Target, a DUF3052 domain-containing protein from an unclassified Azospirillum: MPDTLPETLLLTPGTRARLIGLPKSLAPLFEPLPPGVHLNESGAEPAGWLMLFAKDRPALDAFATVAVSEVAYDGVLWIAHREDHLPADTVRQAMEPFGFDAVAAAPLTEAWMALRFRPKERVAPEI

Starting antibody Fv, with each chain numbered sequentially: VH: QVQLVQSGAEVKKPGSSVKVSCKASGYTFSNPMMHWVRQAPGQGLEWMGWIMTYYGVTQYNEKFKGRVTITADKSTSTAYMELSSLRSEDTAVYYCARSYRLGFYWGQGTTVTVSS VL: DIQMTQSPSSLSASVGDRVTITCKASQNIYSALAWYQQKPGKAPKSLISSANKLQSGVPSRFSGSGSGTDFTLTISSLQPEDFATYFCQQHIYIKFTFGQGTKVEIK

Structure prediction before any mutation:
Amino acid sequence: MPDTLPETLLLTPGTRARLIGLPKSLAPLFEPLPPGVHLNESGAEPAGWLMLFAKDRPALDAFATVAVSEVAYDGVLWIAHREDHLPADTVRQAMEPFGFDAVAAAPLTEAWMALRFRPKERVAPEI
Amino acid sequence: QVQLVQSGAEVKKPGSSVKVSCKASGYTFSNPMMHWVRQAPGQGLEWMGWIMTYYGVTQYNEKFKGRVTITADKSTSTAYMELSSLRSEDTAVYYCARSYRLGFYWGQGTTVTVSS
Amino acid sequence: DIQMTQSPSSLSASVGDRVTITCKASQNIYSALAWYQQKPGKAPKSLISSANKLQSGVPSRFSGSGSGTDFTLTISSLQPEDFATYFCQQHIYIKFTFGQGTKVEIK
């Protein structure tokens, strides 16, 4: 059977999750949430799962620092982007100064793709 | 809840180095972006750089590149800023600050005086 | 580098006055702007992030507005504890800059 969207996005039950910049039109993708997921809880604790929505490079630049500051070490970090305004290679390059490499991609809609990032030290070097 | 406690005041001679510490408590140290900001007497705030504390990745204000080194020790929840080749104009209060929802939690500041 | 220019550099006001401080970025920073309050001998305190998001515990008389290059901090009814220096700060992408500050003094 094909994975559900939460399974594809590694959003597991009980996770402290954050969505940054979620467009209203995409809200149904995250309803319902897996059991026990607490979305956008307040407090200083980092999120185990985070998705930043960046429709273009300016949106990425405005919030990339927030996203990397709020996700836990080697937590699940997704950058959702519109390919026609913000190509995947541009997202990869923008995340490099923060010490992240892209490790996976997932479609969200026809217009939106998500890239998953991990710390470079957690990604095997290519030969 | 969130606290950043910095090391004590220092008096230094020109040409020497200073290393200021910033110990975090009240939150998980992993993956906060820690900033260093200084303020000379009667002057404004000047951003020096940041570190991704768990990753060790840094960015510096170009003004200080080559003289500033920012590090972190995740086992002690402590960040460090070392400024070398000190000059009298480096006399300032040095702050650490943790990013939180686009704002900062600030340390109490560390006064560094550079005089002969 | 993105330069941040505050106006005015200082102002005098009375308790109860409406105070407005402006901040101009040398290039488009969208909404990536924060405001801080600093009292003498103290560390700065965060007031507003993302141009208009009031930090927890900050009185509702503080508000922020603007986007792009022009931003405003407003204190709707100045209180005795609001006499301080206020800084804006851009936080777009990886390098940050502060405005030079605005000192709010008692008239």
């Amino acid at each position: 059977m094909p994975d559900t969207l939460p399974e594809t996005l590694l959003l597991t039950p009980g996770t402290r999750a954050r969505l940054i910049g979620l467009p209203k039109s995409l809200a149904p993708l995250f309803e319902p949430l897996p059991p026990g997921v607490h979305l956008n809880e307040s407090g200083a604790e980092p999120a185990g799962w985070l998705m930043l929505f960046a429709k273009d490079r300016p949106a990425l630049d405005a919030f990339a620092t927030v996203a990397v500051s709020e996700v836990a070490y080697d937590g699940v970090l997704w950058i959702a982007h519109r390919e026609d305004h913000l190509p995947a290679d541009t997202v990869r390059q923008a995340m490099e100064p923060f010490g992240f490499d892209a490790v996976a991609a997932a479609p969200l809609t026809e217009a939106w793709m998500a890239l998953r990032f991990r710390p470079k030290e957690r990604v095997a070097p290519e030969i | 809840q969130v606290q950043l406690v910095q090391s004590g005041a220092e008096v230094k001679k020109p040409g020497s180095s200073v290393k200021v510490s910033c110990k975090a408590s009240g939150y998980t140290f992993s993956n906060p972006m820690m900033h260093w900001v200084r303020q000379a007497p009667g002057q404004g705030l000047e951003w020096m750089g940041w570190i991704m504390t768990y990753y060790g990745v840094t960015q510096y204000n170009e003004k200080f590149k080559g003289r500033v080194t920012i590090t972190a020790d995740k086992s002690t929840s402590t960040a460090y800023m070392e400024l070398s080749s000190l000059r009298s104009e480096d006399t300032a209060v040095y702050y650490c600050a943790r990013s939180y929802r686009l704002g900062f939690y600030w340390g109490q500041g560390t006064t560094v005086t550079v005089s002969s | 580098d993105i330069q941040m220019t505050q106006s005015p550099s200082s102002l005098s006001a009375s308790v109860g006055d409406r105070v407005t401080i402006t901040c101009k970025a040398s290039q488009n920073i969208y909404s990536a702007l924060a405001w801080y309050q600093q009292k003498p001998g103290k560390a700065p305190k965060s007031l507003i992030s993302s141009a208009n998001k009031l930090q927890s515990g900050v009185p509702s008389r503080f508000s922020g507005s603007g986007s792009g290059t022009d931003f405003t901090l407003t204190i709707s009814s100045l209180q005795p504890e609001d006499f301080a220096t206020y800084f804006c700060q851009q936080h777009i992408y990886i390098k940050f800059t502060f405005g030079q500050g605005t000192k709010v003094e008692i008239k």

All structures and binding outcomes here are computed predictions, not laboratory measurements.

## Mutant 1

What happens when heavy Tyr54→Trp, heavy Leu102→Glu, light Ser31→Phe and light Tyr93→Met are combined?

Prediction: The mutant is expected to bind far more weakly and is discarded. In the parent sequence, light Tyr93 packs against target Asp61, Ala94 and Phe98, while heavy Leu102 touches target Val66. Losing that ring or putting a charge beside valine could be costly, but the mutant has no reliable pose to separate the causes.

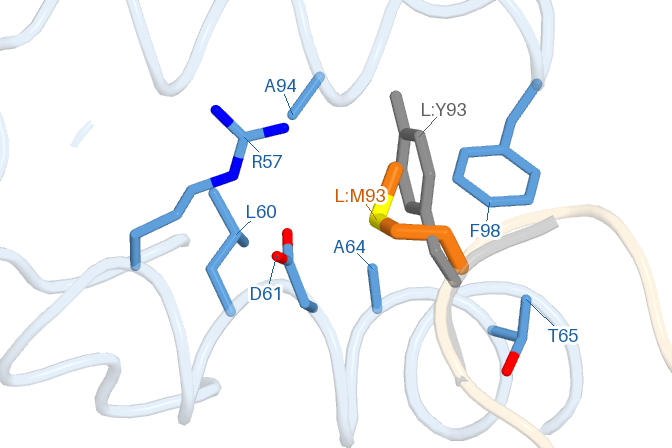
Light Tyr93→Met near target Asp61, Thr65, Ala94 and Phe98, with the old side chain gray, the new one orange and the target blue. These views use one predicted model apiece and draw its polar contacts as dashes; the text counts only contacts that most of the models share.

## Mutant 2

What does light Ile92→Asn do?

Prediction: It is predicted to strengthen binding and joins the parent sequence. Asn92 keeps the contact with target Asp61 and adds a hydrogen bond to the Ala62 backbone, so a polar amide may suit this acidic spot better. Light Tyr30 gains a hydrogen bond to target Asp56, although heavy Thr28 and Tyr100 lose theirs.

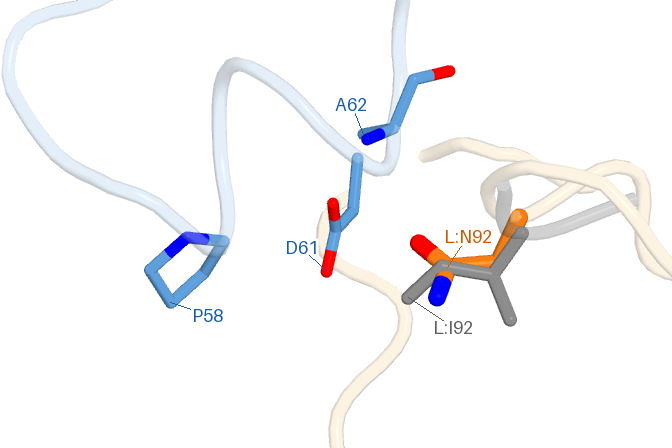
Light Ile92→Asn beside target Pro58, Asp61 and Ala62.

## Mutant 3

How does heavy Arg101→His fare?

Prediction: Binding is expected to stay about the same, so Arg101 stays. Arginine packs on target Glu70 and hydrogen-bonds to the Asn40 and Glu41 backbone, but sits near the like-charged Arg18. Histidine instead meets target Ser42 and hydrogen-bonds to the Gly43 backbone, apparently an even trade.

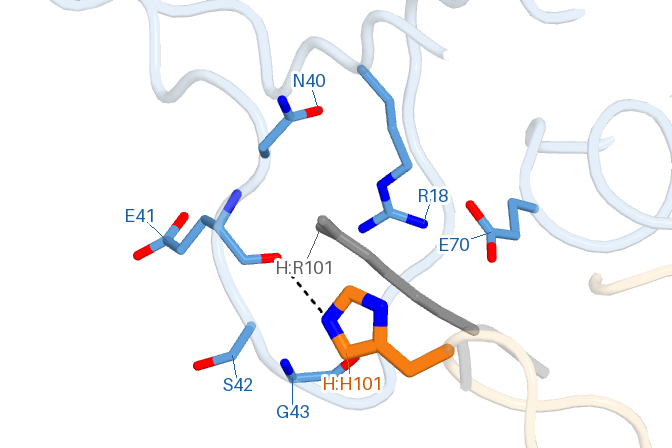
Heavy Arg101→His among target Arg18, Glu41, Gly43 and Glu70.

## Mutant 4

What follows from heavy Tyr27→Phe?

Prediction: The mutation is predicted to be harmless but brings no gain, and is not kept. Tyrosine packs on target Ala44 and hydrogen-bonds to its backbone, whereas phenylalanine makes no lasting contact. This interaction seems to contribute little.

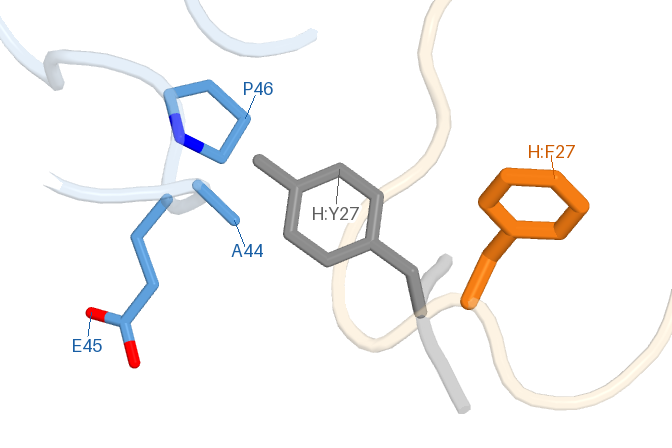
Heavy Tyr27→Phe near target Ala44, Glu45 and Pro46.

## Mutant 5

What is the effect of light Ser31→Leu?

Prediction: This mutant outperforms in silico and becomes the parent sequence. Serine only grazes target Phe63, but leucine packs against it, as light Tyr30 and Ser50 now do too. Covering this hydrophobic ring probably outweighs the loss of the hydrogen bonds recently gained by light Tyr30 and Asn92.

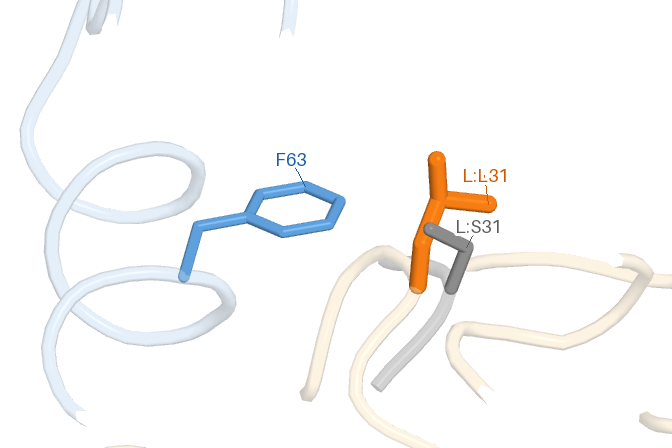
Light Ser31→Leu beside target Phe63.

## Mutant 6

Does heavy Asn31→Leu alter binding?

Prediction: Little change is expected, and the parent sequence stands. Asparagine hydrogen-bonds to the backbone of target Val71 and touches Ala72. Leucine rests on target Pro46 instead, perhaps offsetting the lost polar contact with a nonpolar one.

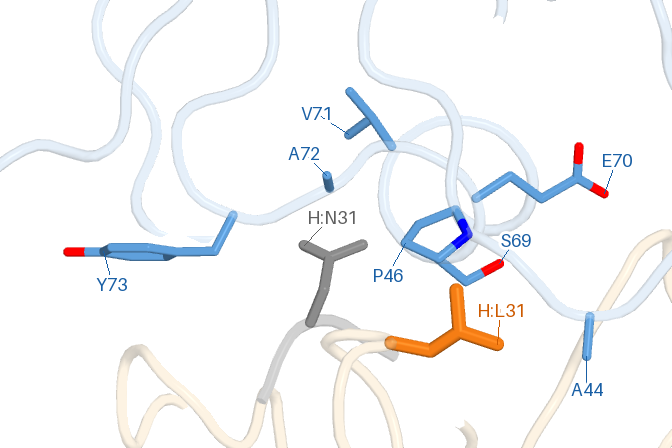
Heavy Asn31→Leu near target Pro46, Val71 and Ala72.

## Mutant 7

How do heavy Tyr55→Asn, heavy Ser99→Thr, light Ala32→Pro and light Tyr93→Gly act together?

Prediction: They are predicted to be very harmful and are dropped. Heavy Asn55 cannot reproduce tyrosine's packing on target Tyr73, Phe100 and Pro119. Light Gly93 keeps the backbone hydrogen bond to target Asp61 but loses the packing on Asp61, Ala94 and Phe98. Heavy Thr99 and light Pro32 both contact the target, so the missing rings are the likeliest cause, though neither is tested alone.

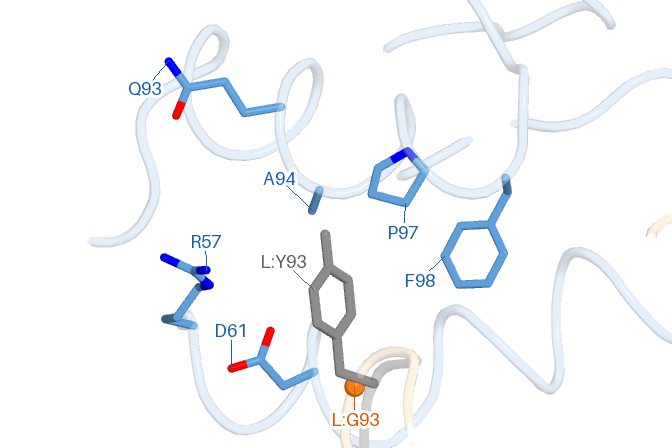
Light Tyr93→Gly near target Asp61, Ala94 and Phe98.

## Mutant 8

What comes of heavy Tyr27→Lys, Thr28→Leu, Tyr54→Met and Tyr100→His?

Prediction: Computed binding hardly moves, and none is adopted. Heavy residues 27 and 100 lose their packing on target Ala44, and residue 28 loses its faint contact with Pro46, suggesting that this target loop is peripheral. Heavy Met54 packs on target Tyr73 as tyrosine does.

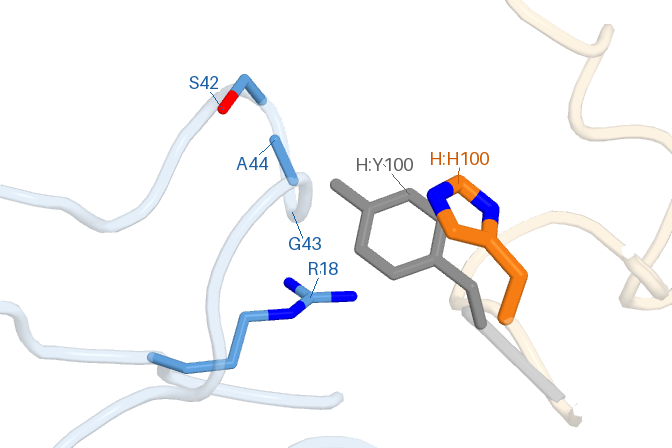
Heavy Tyr100→His near target Gly43 and Ala44.

## Mutant 9

What if heavy Met52→Lys accompanies light Leu31→Ser, His91→Asn and Asn92→Ile?

Prediction: The mutant underperforms badly in silico and is set aside. It undoes both earlier gains, at light 31 and 92, and puts a charge where heavy Met52 packs on hydrophobic target Val68. These are plausible costs, but without a dependable pose the explanation remains tentative.

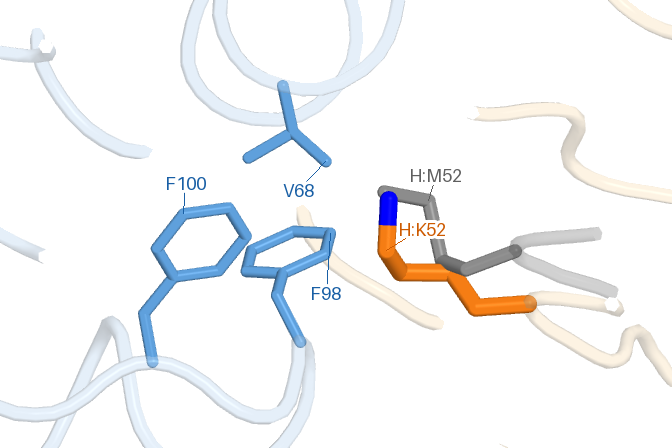
Heavy Met52→Lys near target Val68, Phe98 and Phe100.

## Mutant 10

Where do heavy Tyr27→Asn, Asn31→Arg, Tyr55→Trp and Ser99→Ile lead?

Prediction: They are predicted to be neutral overall and are not retained. Heavy Trp55 preserves the packing on target Tyr73, Phe100 and Pro119 and adds a hydrogen bond to the Phe98 backbone. Heavy Arg31 trades its bond to target Val71 for bonds to Gly43 and Ala44, Ile99 packs on target Ser69, and Asn27 loses contact. The contacts do not explain why the additions bring no gain.

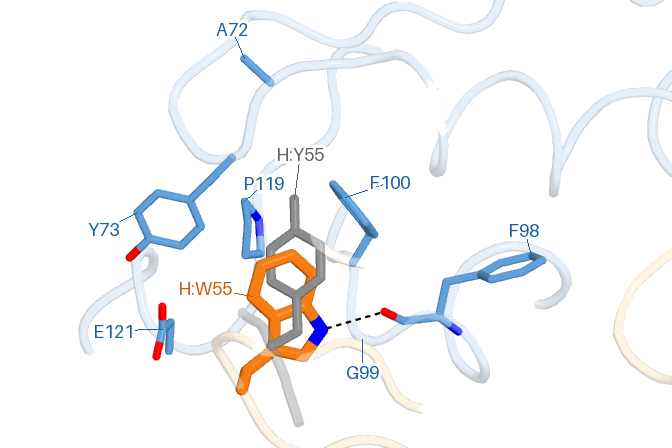
Heavy Tyr55→Trp among target Tyr73, Phe98, Phe100 and Pro119.

## Mutant 11

What does heavy Tyr54→Gly change?

Prediction: It is predicted to be harmless, with no advantage, so Tyr54 remains. Glycine gives up the packing on target Tyr73. Neighbouring heavy Tyr55 still covers that ring and now reaches target Glu121, which may make the side chain at 54 dispensable.

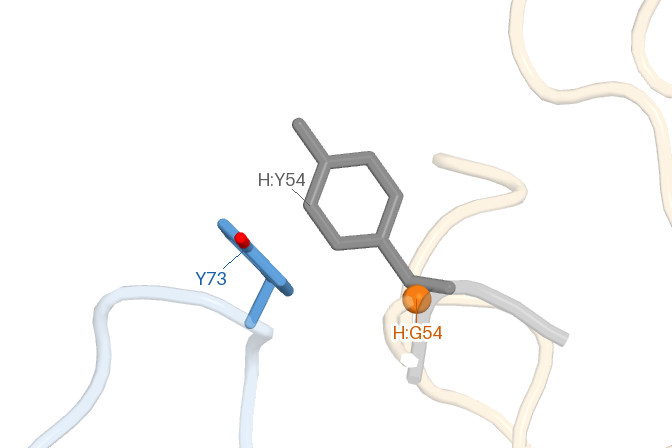
Heavy Tyr54→Gly beside target Tyr73.

## Mutant 12

How does heavy Asn31→Asp fare with light Asn28→Ser, Leu31→Gly and Phe96→Tyr?

Prediction: The set is expected to hurt greatly and is not carried forward. Light Gly31 loses the packing on target Phe63, light Tyr30 leaves target Pro58, and heavy Asp31 loses the bond to target Val71. Light Tyr96 hydrogen-bonds to target Thr65 where phenylalanine packs. Reduced hydrophobic packing may be responsible, but no single mutation can be blamed.

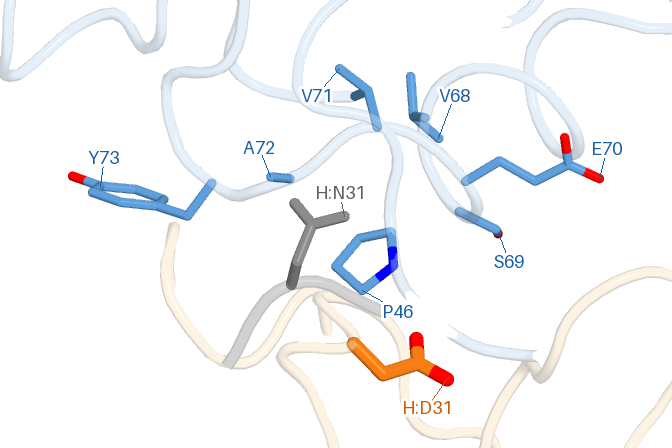
Heavy Asn31→Asp near target Ser69, Val71 and Ala72.

## Mutant 13

What results from light Ile94→Pro?

Prediction: This mutation is predicted to weaken binding sharply, so Ile94 stays. Isoleucine packs on target Pro97 and Phe98, while the proline mutant has no trustworthy pose. Proline may remove that packing or distort the loop that also carries light Tyr93.

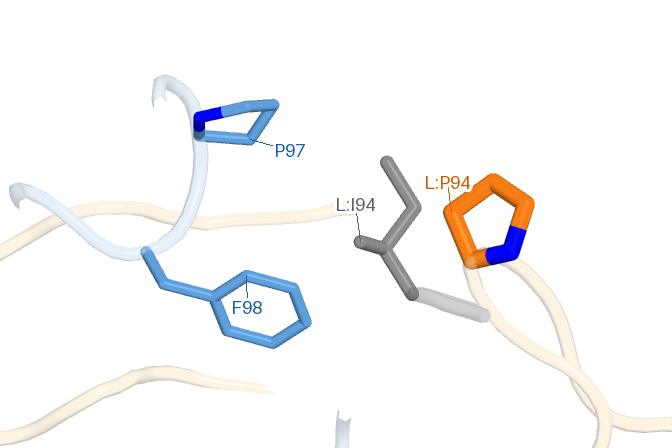
Light Ile94→Pro beside target Pro97 and Phe98.

## Mutant 14

What is the outcome of heavy Arg101→Ala?

Prediction: The mutant performs about equally in silico, and the parent sequence is unchanged. Alanine loses the hydrogen bond to the target Glu41 backbone but avoids the like charge of Arg18, and it packs on Val66 and Glu70. As with histidine, arginine's benefits and costs seem to cancel.

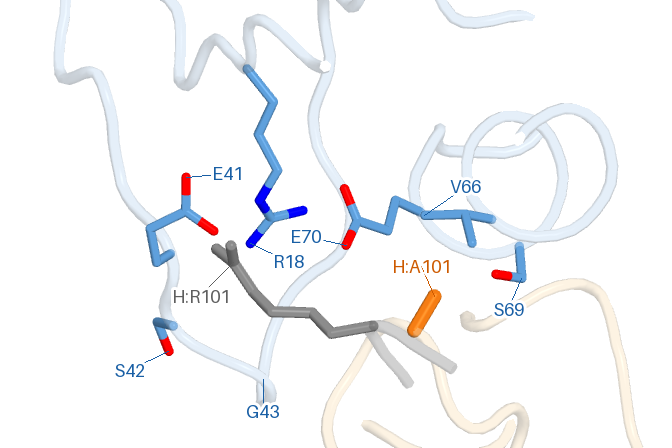
Heavy Arg101→Ala near target Arg18, Glu41, Val66 and Glu70.

## Mutant 15

What do heavy Phe29→Ser, Asn31→Leu and Met52→Leu do alongside light His91→Leu?

Prediction: The mutant is predicted to bind more tightly, and all four mutations are kept. Heavy Leu52 retains the packing on target Val68 and adds Phe98, which heavy Met33 releases. Heavy Ser29 and Leu31 make no lasting target contact, and light Leu91, like histidine, only brushes the target. Elsewhere, heavy Leu102 reaches target Phe63 and heavy Tyr100 reaches Glu70. Better hydrophobic fit is plausible, but only Asn31→Leu has been tested alone, with no clear effect.

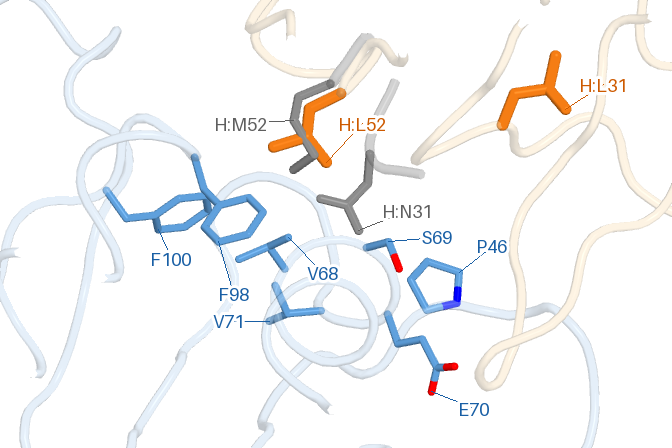
Heavy Met52→Leu and Asn31→Leu, with target Pro46, Val68, Val71 and Phe98.

## What the target wants

Mutant 15 is the best design overall and is predicted to bind far more tightly than the start: VH: QVQLVQSGAEVKKPGSSVKVSCKASGYTSSLPMMHWVRQAPGQGLEWMGWILTYYGVTQYNEKFKGRVTITADKSTSTAYMELSSLRSEDTAVYYCARSYRLGFYWGQGTTVTVSS VL: DIQMTQSPSSLSASVGDRVTITCKASQNIYLALAWYQQKPGKAPKSLISSANKLQSGVPSRFSGSGSGTDFTLTISSLQPEDFATYFCQQLNYIKFTFGQGTKVEIK

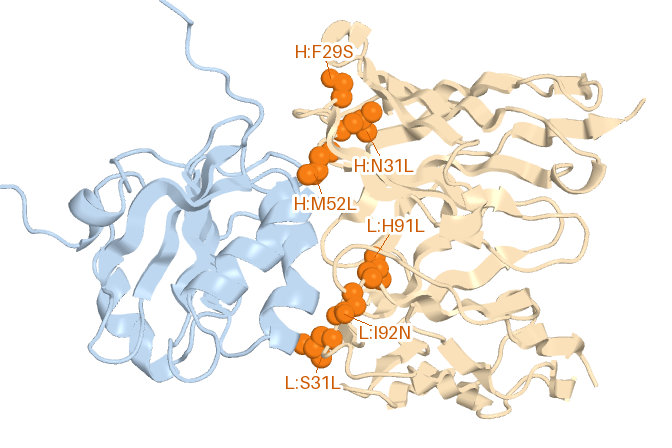
The final complex, with the target pale blue, the binder pale orange and side chains that differ from the start as orange spheres.

The predictions favor nonpolar side chains over the target's hydrophobic helical surface. Light Tyr93 and Ile94 and heavy Trp50, Leu52 and Val57 surround target Phe98. Light Tyr30 and Leu31 and heavy Leu102 cover target Phe63, while heavy Met33 and light Phe96 rest on target Thr65. Single mutations support leucine over serine at light 31 and polar asparagine over isoleucine at light 92, beside target Asp61. Large aromatics appear to suit light 93 and heavy 55, the latter against target Tyr73, Phe100 and Pro119, though that evidence comes from combined mutations.

Heavy 27, 31, 54 and 101 each accept substitutions with little predicted effect, and extra hydrogen bonds do not reliably help. The clearest thing to avoid is proline at light 94. With less certainty, the predictions also disfavor charges at heavy 52 or 102 and small side chains at heavy 55, light 31 or light 93.